Biochemist: The target is a DUF6233 domain-containing protein from Streptomyces.

Target sequence: MAEEDPEPRVLVVLPDGQVLNGILRGRRRDPDGVWWYQTTVDIRATSVQPVPGQDYGSVPTVVQDTYPWQFEAPDTPGETTGILHRGDCTVATGRLTPMSDPVQARAFLREGWATACETCGPDPQ

Starting binder: MKVSKEIKKRVKEYIKDKGVSVFAPIAMIDGKLVAWINIFLNDGTTVNVEYDVREDRYLSLEIKAKDPEGVDFSLIIEILKKVIKILKEVLQ

The predicted pose of the binder on its target:
């Protein structure tokens, strides 16, 4: 069980049409009546350029102990089709490997290396 | 999808009598033909590889073992080489 409720999610639409997953941290209404949303977004490290001279030593490292998906290998050796679950699936069992890449998850399903768990309904987009 | 079925067929044929499980889906990512090779050994060891098939190089390699001293690295290398060979033969 999570220690606190998940923070509210939003989709952030950039001017060029890109869409990012974000967290709504707060909202304000300015004196002109215009609403402003304060959001954070997760950016892959490969898309982030550190500022020269900036010290990042105080930034906490959070180790993710759950993944969006997990793959359940079949119990019988020699079989090539397992089950894809959401990372929080309660019926996932046996030989599990976590999976965070939606492209990988979709490839497992598309190519028949996995079927989608009917209980948790994983949907890698 | 036709190549995916051929890869699965050859992988299944290779592993049918080895007591292991192997999965190798593929996709095009940023111009790379990537394979995710996942190996499950009967001792609980798992191997997770991202491989650039066209450039013939590893992008990542992870081995998780319940007993690190008991890991059969020769078997892991044998399986990886065979799976990569299958991928290269089918995806040429």
């Amino acid at each position: 069980m999570a220690e606190e409720d998940p923070e509210p999610r939003v989709l952030v639409v950039l001017p060029d049409g890109q869409v990012l997953n974000g967290i709504l941290r707060g909202r304000r209404r300015d004196p002109d009546g215009v609403w402003w949303y304060q959001t954070t977004v997760d950016i892959r490290a490969t898309s982030v350029q550190p500022v020269p001279g900036q010290d990042y030593g105080s930034v906490p490292t959070v180790v993710q102990d759950t993944y969006p998906w997990q793959f359940e290998a079949p119990d019988t050796p020699g079989e090539t089709t397992g089950i894809l679950h959401r990372g929080d699936c309660t019926v996932a069992t046996g030989r599990l490997t976590p999976m965070s890449d939606p492209v990988q998850a979709r490839a497992f399903l598309r190519e028949g290396w996995a079927t989608a768990c009917e209980t948790c309904g994983p949907d890698p987009q | 999808m036709k190549v995916s079925k051929e890869i699965k067929k050859r992988v299944k044929e290779y592993i049918k009598d080895k007591g292991v499980s192997v999965f190798a889906p593929i996709a095009m990512i940023d111009g790379k033909l990537v394979a995710w090779i996942n190996i499950f050994l009967n001792d609980g060891t798992t191997v997770n590889v991202e491989y650039d098939v066209r450039e013939d190089r590893y992008l990542s390699l992870e081995i998780k073992a319940k007993d690190p001293e008991g890991v059969d690295f020769s078997l892991i290398i044998e399986i990886l080489k065979k799976v990569i060979k299958i991928l290269k033969e089918v995806l040429q």

Structural biologist: Every structure and binding effect here comes from computation rather than measurement.

Biochemist: In the first trial, does F23->W + W36->R in the binder disrupt its association with the target?

Structural biologist: Yes, predicted association is severely disrupted, with no reliable bound structure. In the parent, strand residue F23 nestles among target F71, F108 and W113, while W36 lies against target V103 and Q104. Extra bulk at the first site or charge at the second could be responsible.

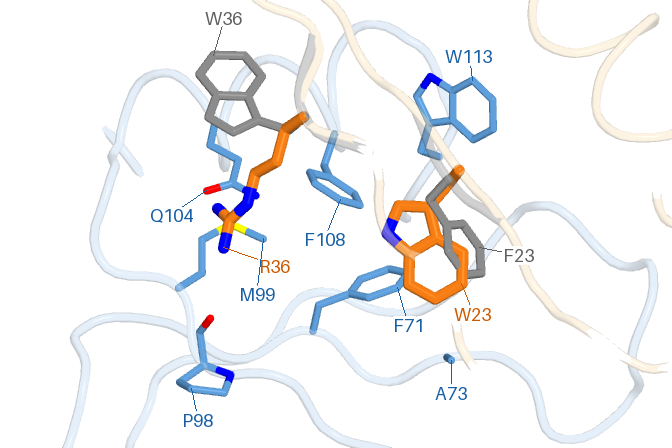
F23->W + W36->R overlaid on the parent's pose near target F71, Q104 and F108, with old side chains gray, new ones orange and target residues blue. The close-ups each come from a single predicted structure, whose polar contacts are dashed; the text counts only contacts that most of the models share.

Biochemist: Does the K8->L + W36->S variant still hold onto the target as well as before?

Structural biologist: No, it is predicted to hold on far less well, and its placement is uncertain. K8, in the binder's first helix, hydrogen-bonds to target T81 and the G112 backbone. A leucine side chain cannot do that, and serine offers little of W36's packing surface.

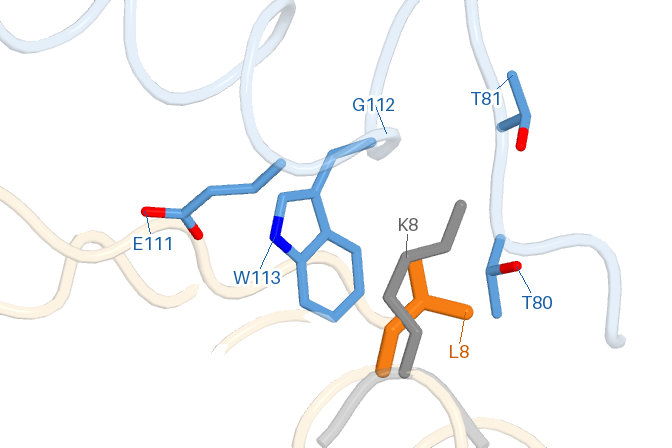
K8->L beside target T80, T81, G112 and W113.

Biochemist: Might S4->V + P25->I + L41->R be expected to bind more poorly?

Structural biologist: Yes, much poorer binding is expected, without a dependable pose. The parent's loop residue P25 fits against target A107, F108 and W113, and S4 touches target E111. Losing proline may reshape the loop, though R41 also puts positive charge near target R95.

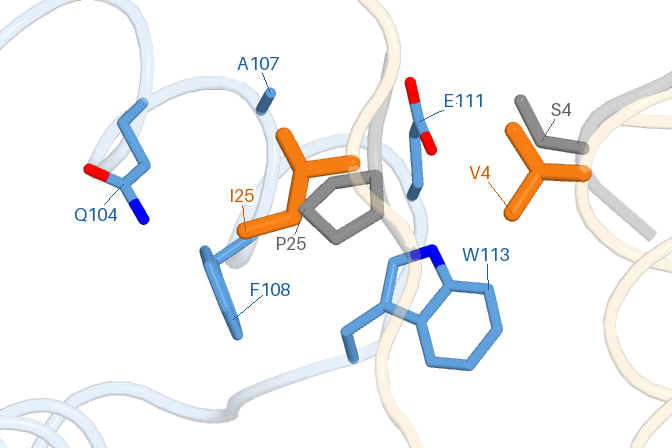
P25->I + S4->V overlaid on the parent's pose near target F108, E111 and W113.

Biochemist: Does P25->E + A27->V disrupt association?

Structural biologist: Yes, drastically in the prediction, which finds no convincing complex. Glutamate would bring charge into P25's nonpolar niche, a plausible cost. Valine also adds bulk where A27 only grazes target V103 and R110.

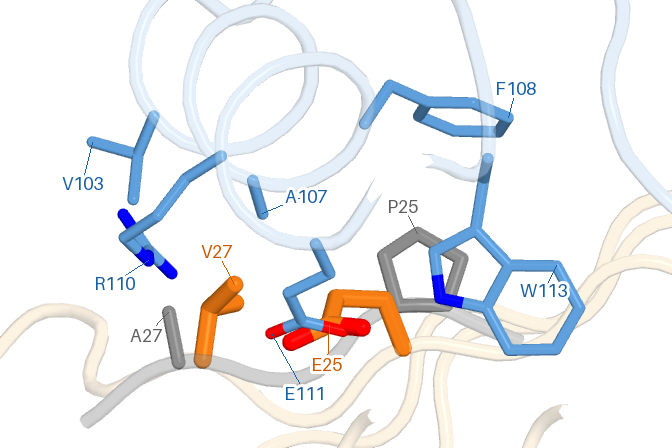
P25->E + A27->V overlaid on the parent's pose near target V103, A107, F108 and W113.

Biochemist: Does V22->H + F23->W + A24->W + K64->M hold on as well as the parent?

Structural biologist: No, its predicted hold is far weaker, and no trustworthy arrangement emerges. The parent's F23 and A24 both meet target W113, so neighbouring tryptophans may crowd that site. V22 and K64 make only marginal contact, but their replacements cannot be excluded as causes.

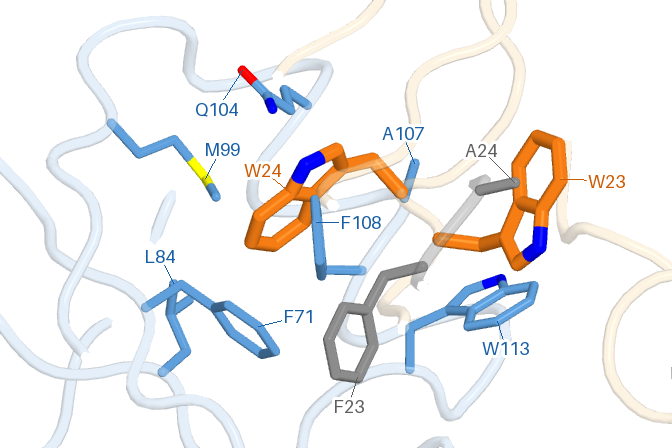
F23->W + A24->W overlaid on the parent's pose near target F71, F108 and W113.

Biochemist: Would you expect W36->F + F40->Y to bind more poorly?

Structural biologist: Yes, poorer binding is expected. Both lie on the binder's third strand. F36 preserves the packing against target V103 and Q104. Y40 keeps target F71 and A73, but trades packing on R95 and T97 for a hydrogen bond to T97, which may not compensate.

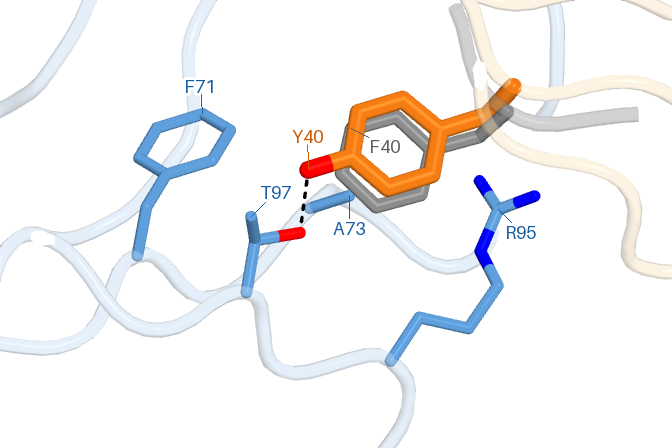
F40->Y among target F71, A73, R95 and T97.

Biochemist: Does M1->A + I29->V + N38->D + F40->M disrupt association?

Structural biologist: Yes, modelled association is weakened. The shorter V29 almost loses target V103, M40 loses target T97, and binder F23 slips off target T81. Position 38 stays peripheral and position 1 has no stable contact, so thinner packing is a reasonable guess.

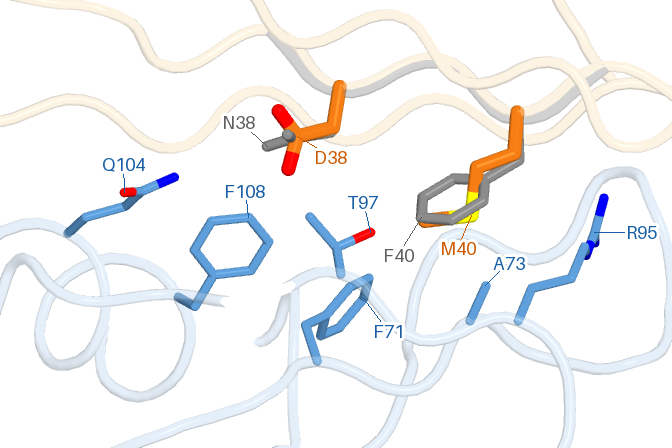
F40->M + N38->D near target F71, T97 and Q104, with the old binder overlaid on the new pose.

Biochemist: Does S21->N + W36->F hold on as well as before?

Structural biologist: Yes, and even better by prediction, so this becomes the parent. S21, on the first strand, hydrogen-bonds to target R95. Asparagine keeps that bond, adds bonds to the backbone of target T76 and E79, and rests against P77. F36 retains the old packing, while binder N38 gains target F108 and K8 loses packing on target G112. The amide's longer reach probably helps, although it is not tested alone.

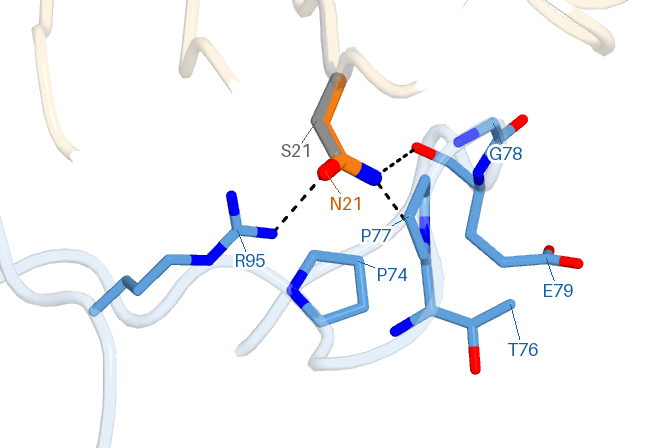
S21->N near target T76, P77, E79 and R95, with the old binder overlaid on the new pose.

Biochemist: Might I29->K + N38->H + A65->G bind more poorly?

Structural biologist: No; it is predicted to bind better, and all three replacements carry forward. On the second strand, K29 swaps packing against target V103 for a salt bridge to D101. H38 keeps contact with target F108 and adds a hydrogen bond to Q104. Either polar pairing could contribute; loop position 65 stays clear of the target.

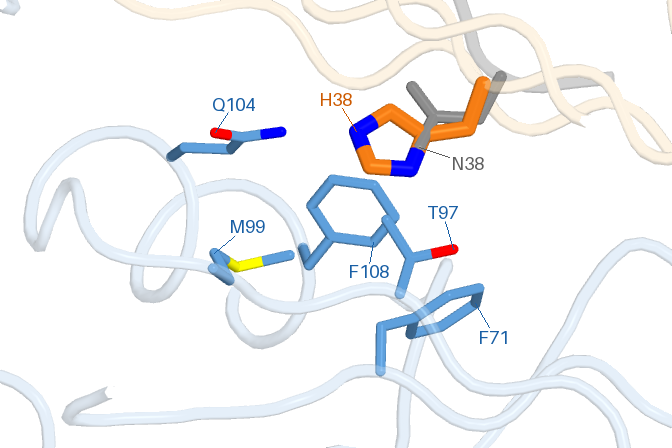
N38->H near target F71, Q104 and F108.

Biochemist: Does I26->V + M28->E + F40->Y disrupt association?

Structural biologist: No, predicted association is essentially unaffected, and the parent stays. V26 loses a backbone hydrogen bond to target E111, binder S4 gains a bond to that residue, and position 28 remains marginal. Y40 again bonds to target T97, now keeping its R95 contact. Tyrosine's effect may therefore depend on its surroundings.

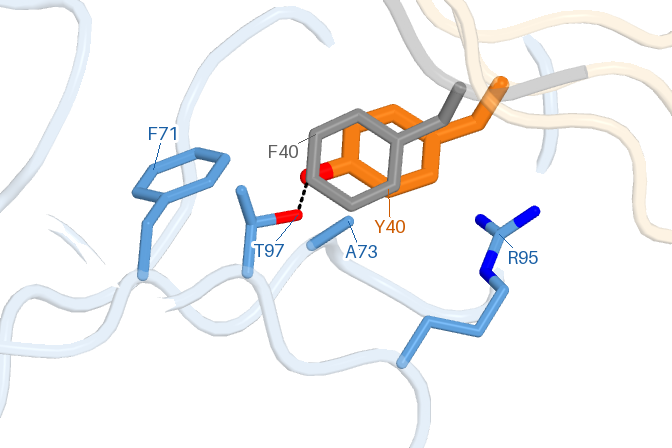
F40->Y beside target F71, A73, R95 and T97.

Biochemist: Does K16->Y + F36->H + L61->Y hold on as well?

Structural biologist: No, its computed hold is much weaker. H36 hydrogen-bonds to target Q104 but loses V103, suggesting that nonpolar coverage matters here. However, Y61 gains packing on target L11 and V19 and a backbone bond to target N21, while position 16 still just brushes target G78. The contacts do not fully explain so large a drop.

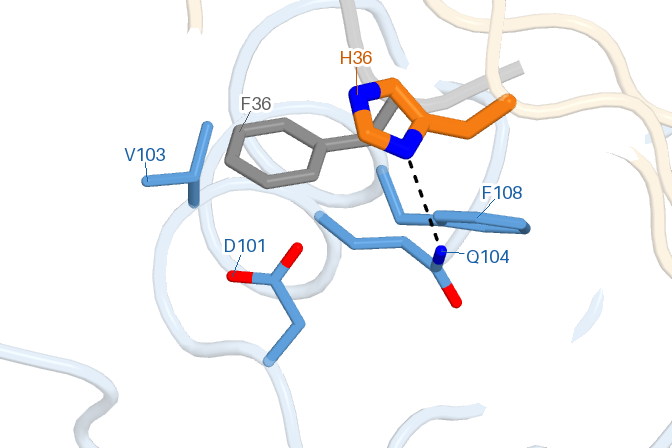
F36->H near target D101, V103 and Q104.

Biochemist: Should F23->Q + K32->R + H38->N bind more poorly?

Structural biologist: No; predicted binding is similar, so the parent is retained. Q23 touches fewer residues, but keeps target F71, F108 and W113 and bonds to the T80 backbone. A ring is apparently not essential there. N38 gives up the bond to target Q104, and position 32 makes no lasting contact. Target R95 exchanges binder N21 for the backbones of L41 and G44, perhaps offsetting the losses.

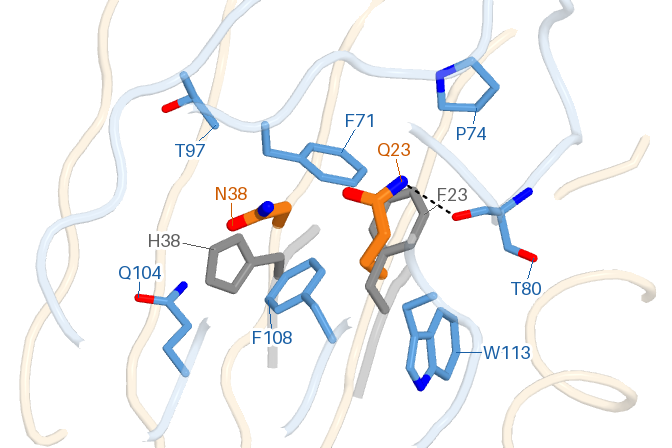
F23->Q + H38->N near target F71, T80, Q104, F108 and W113.

Biochemist: Does H38->D + E50->P + E69->D disrupt association?

Structural biologist: No, modelled association is about the same, and nothing is adopted. D38 loses histidine's contacts with target Q104 and F108, but P50 removes a negative charge near target D101, which binder K29 now also packs against. These effects may cancel, and binder K8 adds a bond to target T80. Position 69 stays off the interface.

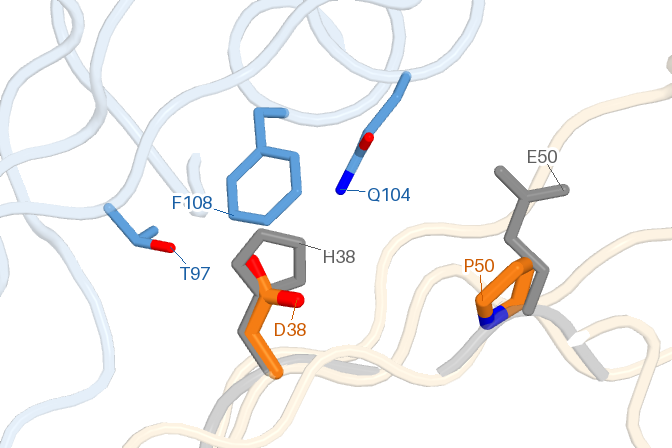
H38->D + E50->P near target T97, Q104 and F108, with the old binder overlaid on the new pose.

Biochemist: Does P25->N + F40->E + K64->I + F73->W hold on as well?

Structural biologist: No, it is predicted to hold on far worse, with no credible pose. Polar side chains replace both P25, against target F108 and W113, and F40, against target F71 and A73. That seems likelier to matter than changing K64 or F73, which have little or no contact in the parent.

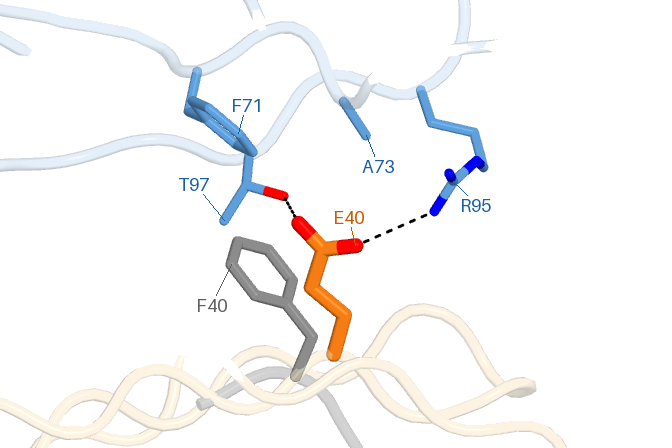
F40->E beside target F71, A73, R95 and T97.

Biochemist: Might F23->N + H38->N + F40->E + L61->M bind more poorly?

Structural biologist: Yes, far poorer binding is expected, and the bound arrangement is unresolved. Both phenylalanines covering target F71 disappear. Asparagine may be too short to reach as Q23 does, and glutamate suits the nonpolar patch poorly, despite nearby target R95. N38 appears in a tolerated variant and L61 is peripheral, making those replacements weaker suspects.

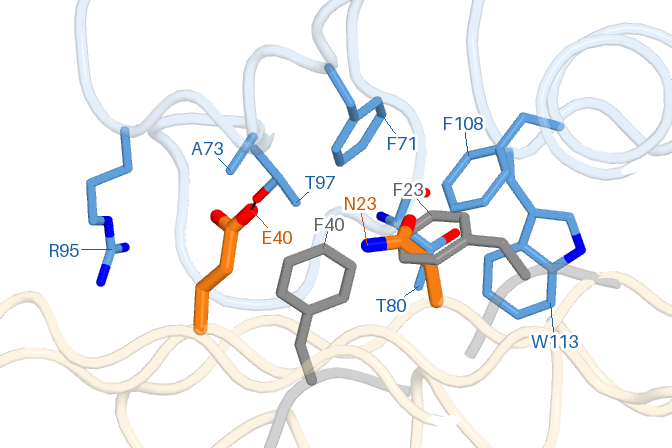
F23->N + F40->E near target F71, A73, R95 and W113.

Biochemist: Does S4->A + I26->V + K32->R + N48->L disrupt association?

Structural biologist: No, predicted association is promoted, and all four are kept. A4 still touches target E111, while V26's backbone bonds to target R110 as well as E111. R32 stays away, and position 48 still skims target T97. Target R95 releases binder N21 and bonds to T46 and the backbones of L41 and T45. Subtle repositioning may explain the gain, but no single replacement can claim it.

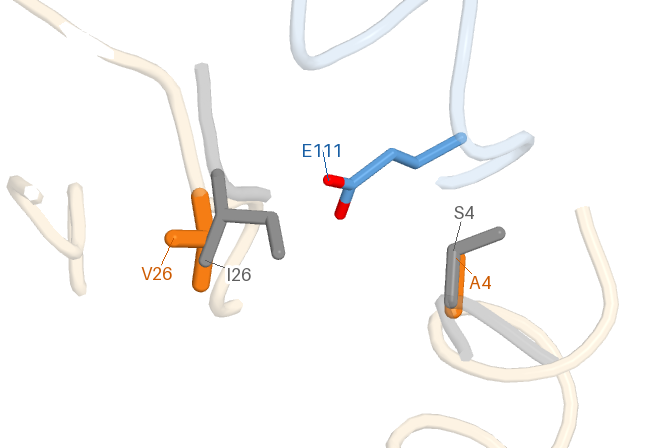
I26->V + S4->A near target E111.

Biochemist: Which design is best overall?

Structural biologist: That one, with a confidently modelled interface and far better predicted binding than the start. It carries S4->A + S21->N + I26->V + I29->K + K32->R + W36->F + N38->H + N48->L + A65->G.

Final binder: MKVAKEIKKRVKEYIKDKGVNVFAPVAMKDGRLVAFIHIFLNDGTTVLVEYDVREDRYLSLEIKGKDPEGVDFSLIIEILKKVIKILKEVLQ

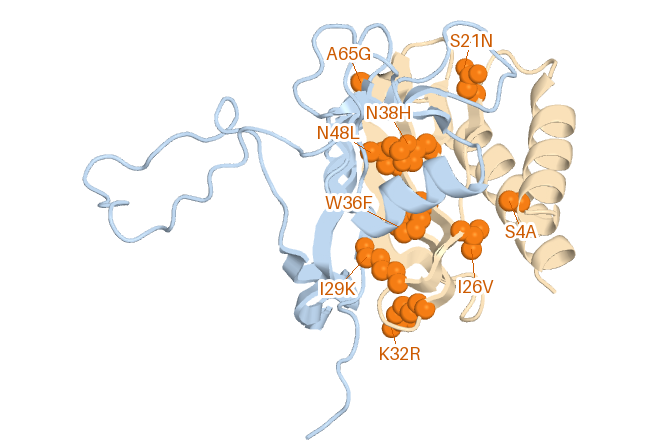
The whole final complex, with the target pale blue, the binder pale orange and side chains differing from the start as orange spheres.

Biochemist: What does this target want from a binder?

Structural biologist: The predictions favor a nonpolar core: binder F23, P25 and F40 covering target F71, A73, F108 and W113, with I7 and V11 also against W113, and a nonpolar ring at binder position 36 over target V103. Glutamine at 23 and tyrosine at 40 can be tolerated in some combinations.

Around that core, they favor polar partners. Binder K8, K12 and N21 engage the target's loop from T76 to T81, K29 pairs with target D101, and H38 bonds to target Q104, though that bond appears dispensable. Binder backbone groups engage target R95, R110 and E111.

They disfavor variants that replace P25, remove K8's charge, put tryptophan or asparagine at 23, place glutamate at 40, or make 36 polar. Since every trial combines replacements, each of these preferences remains an inference.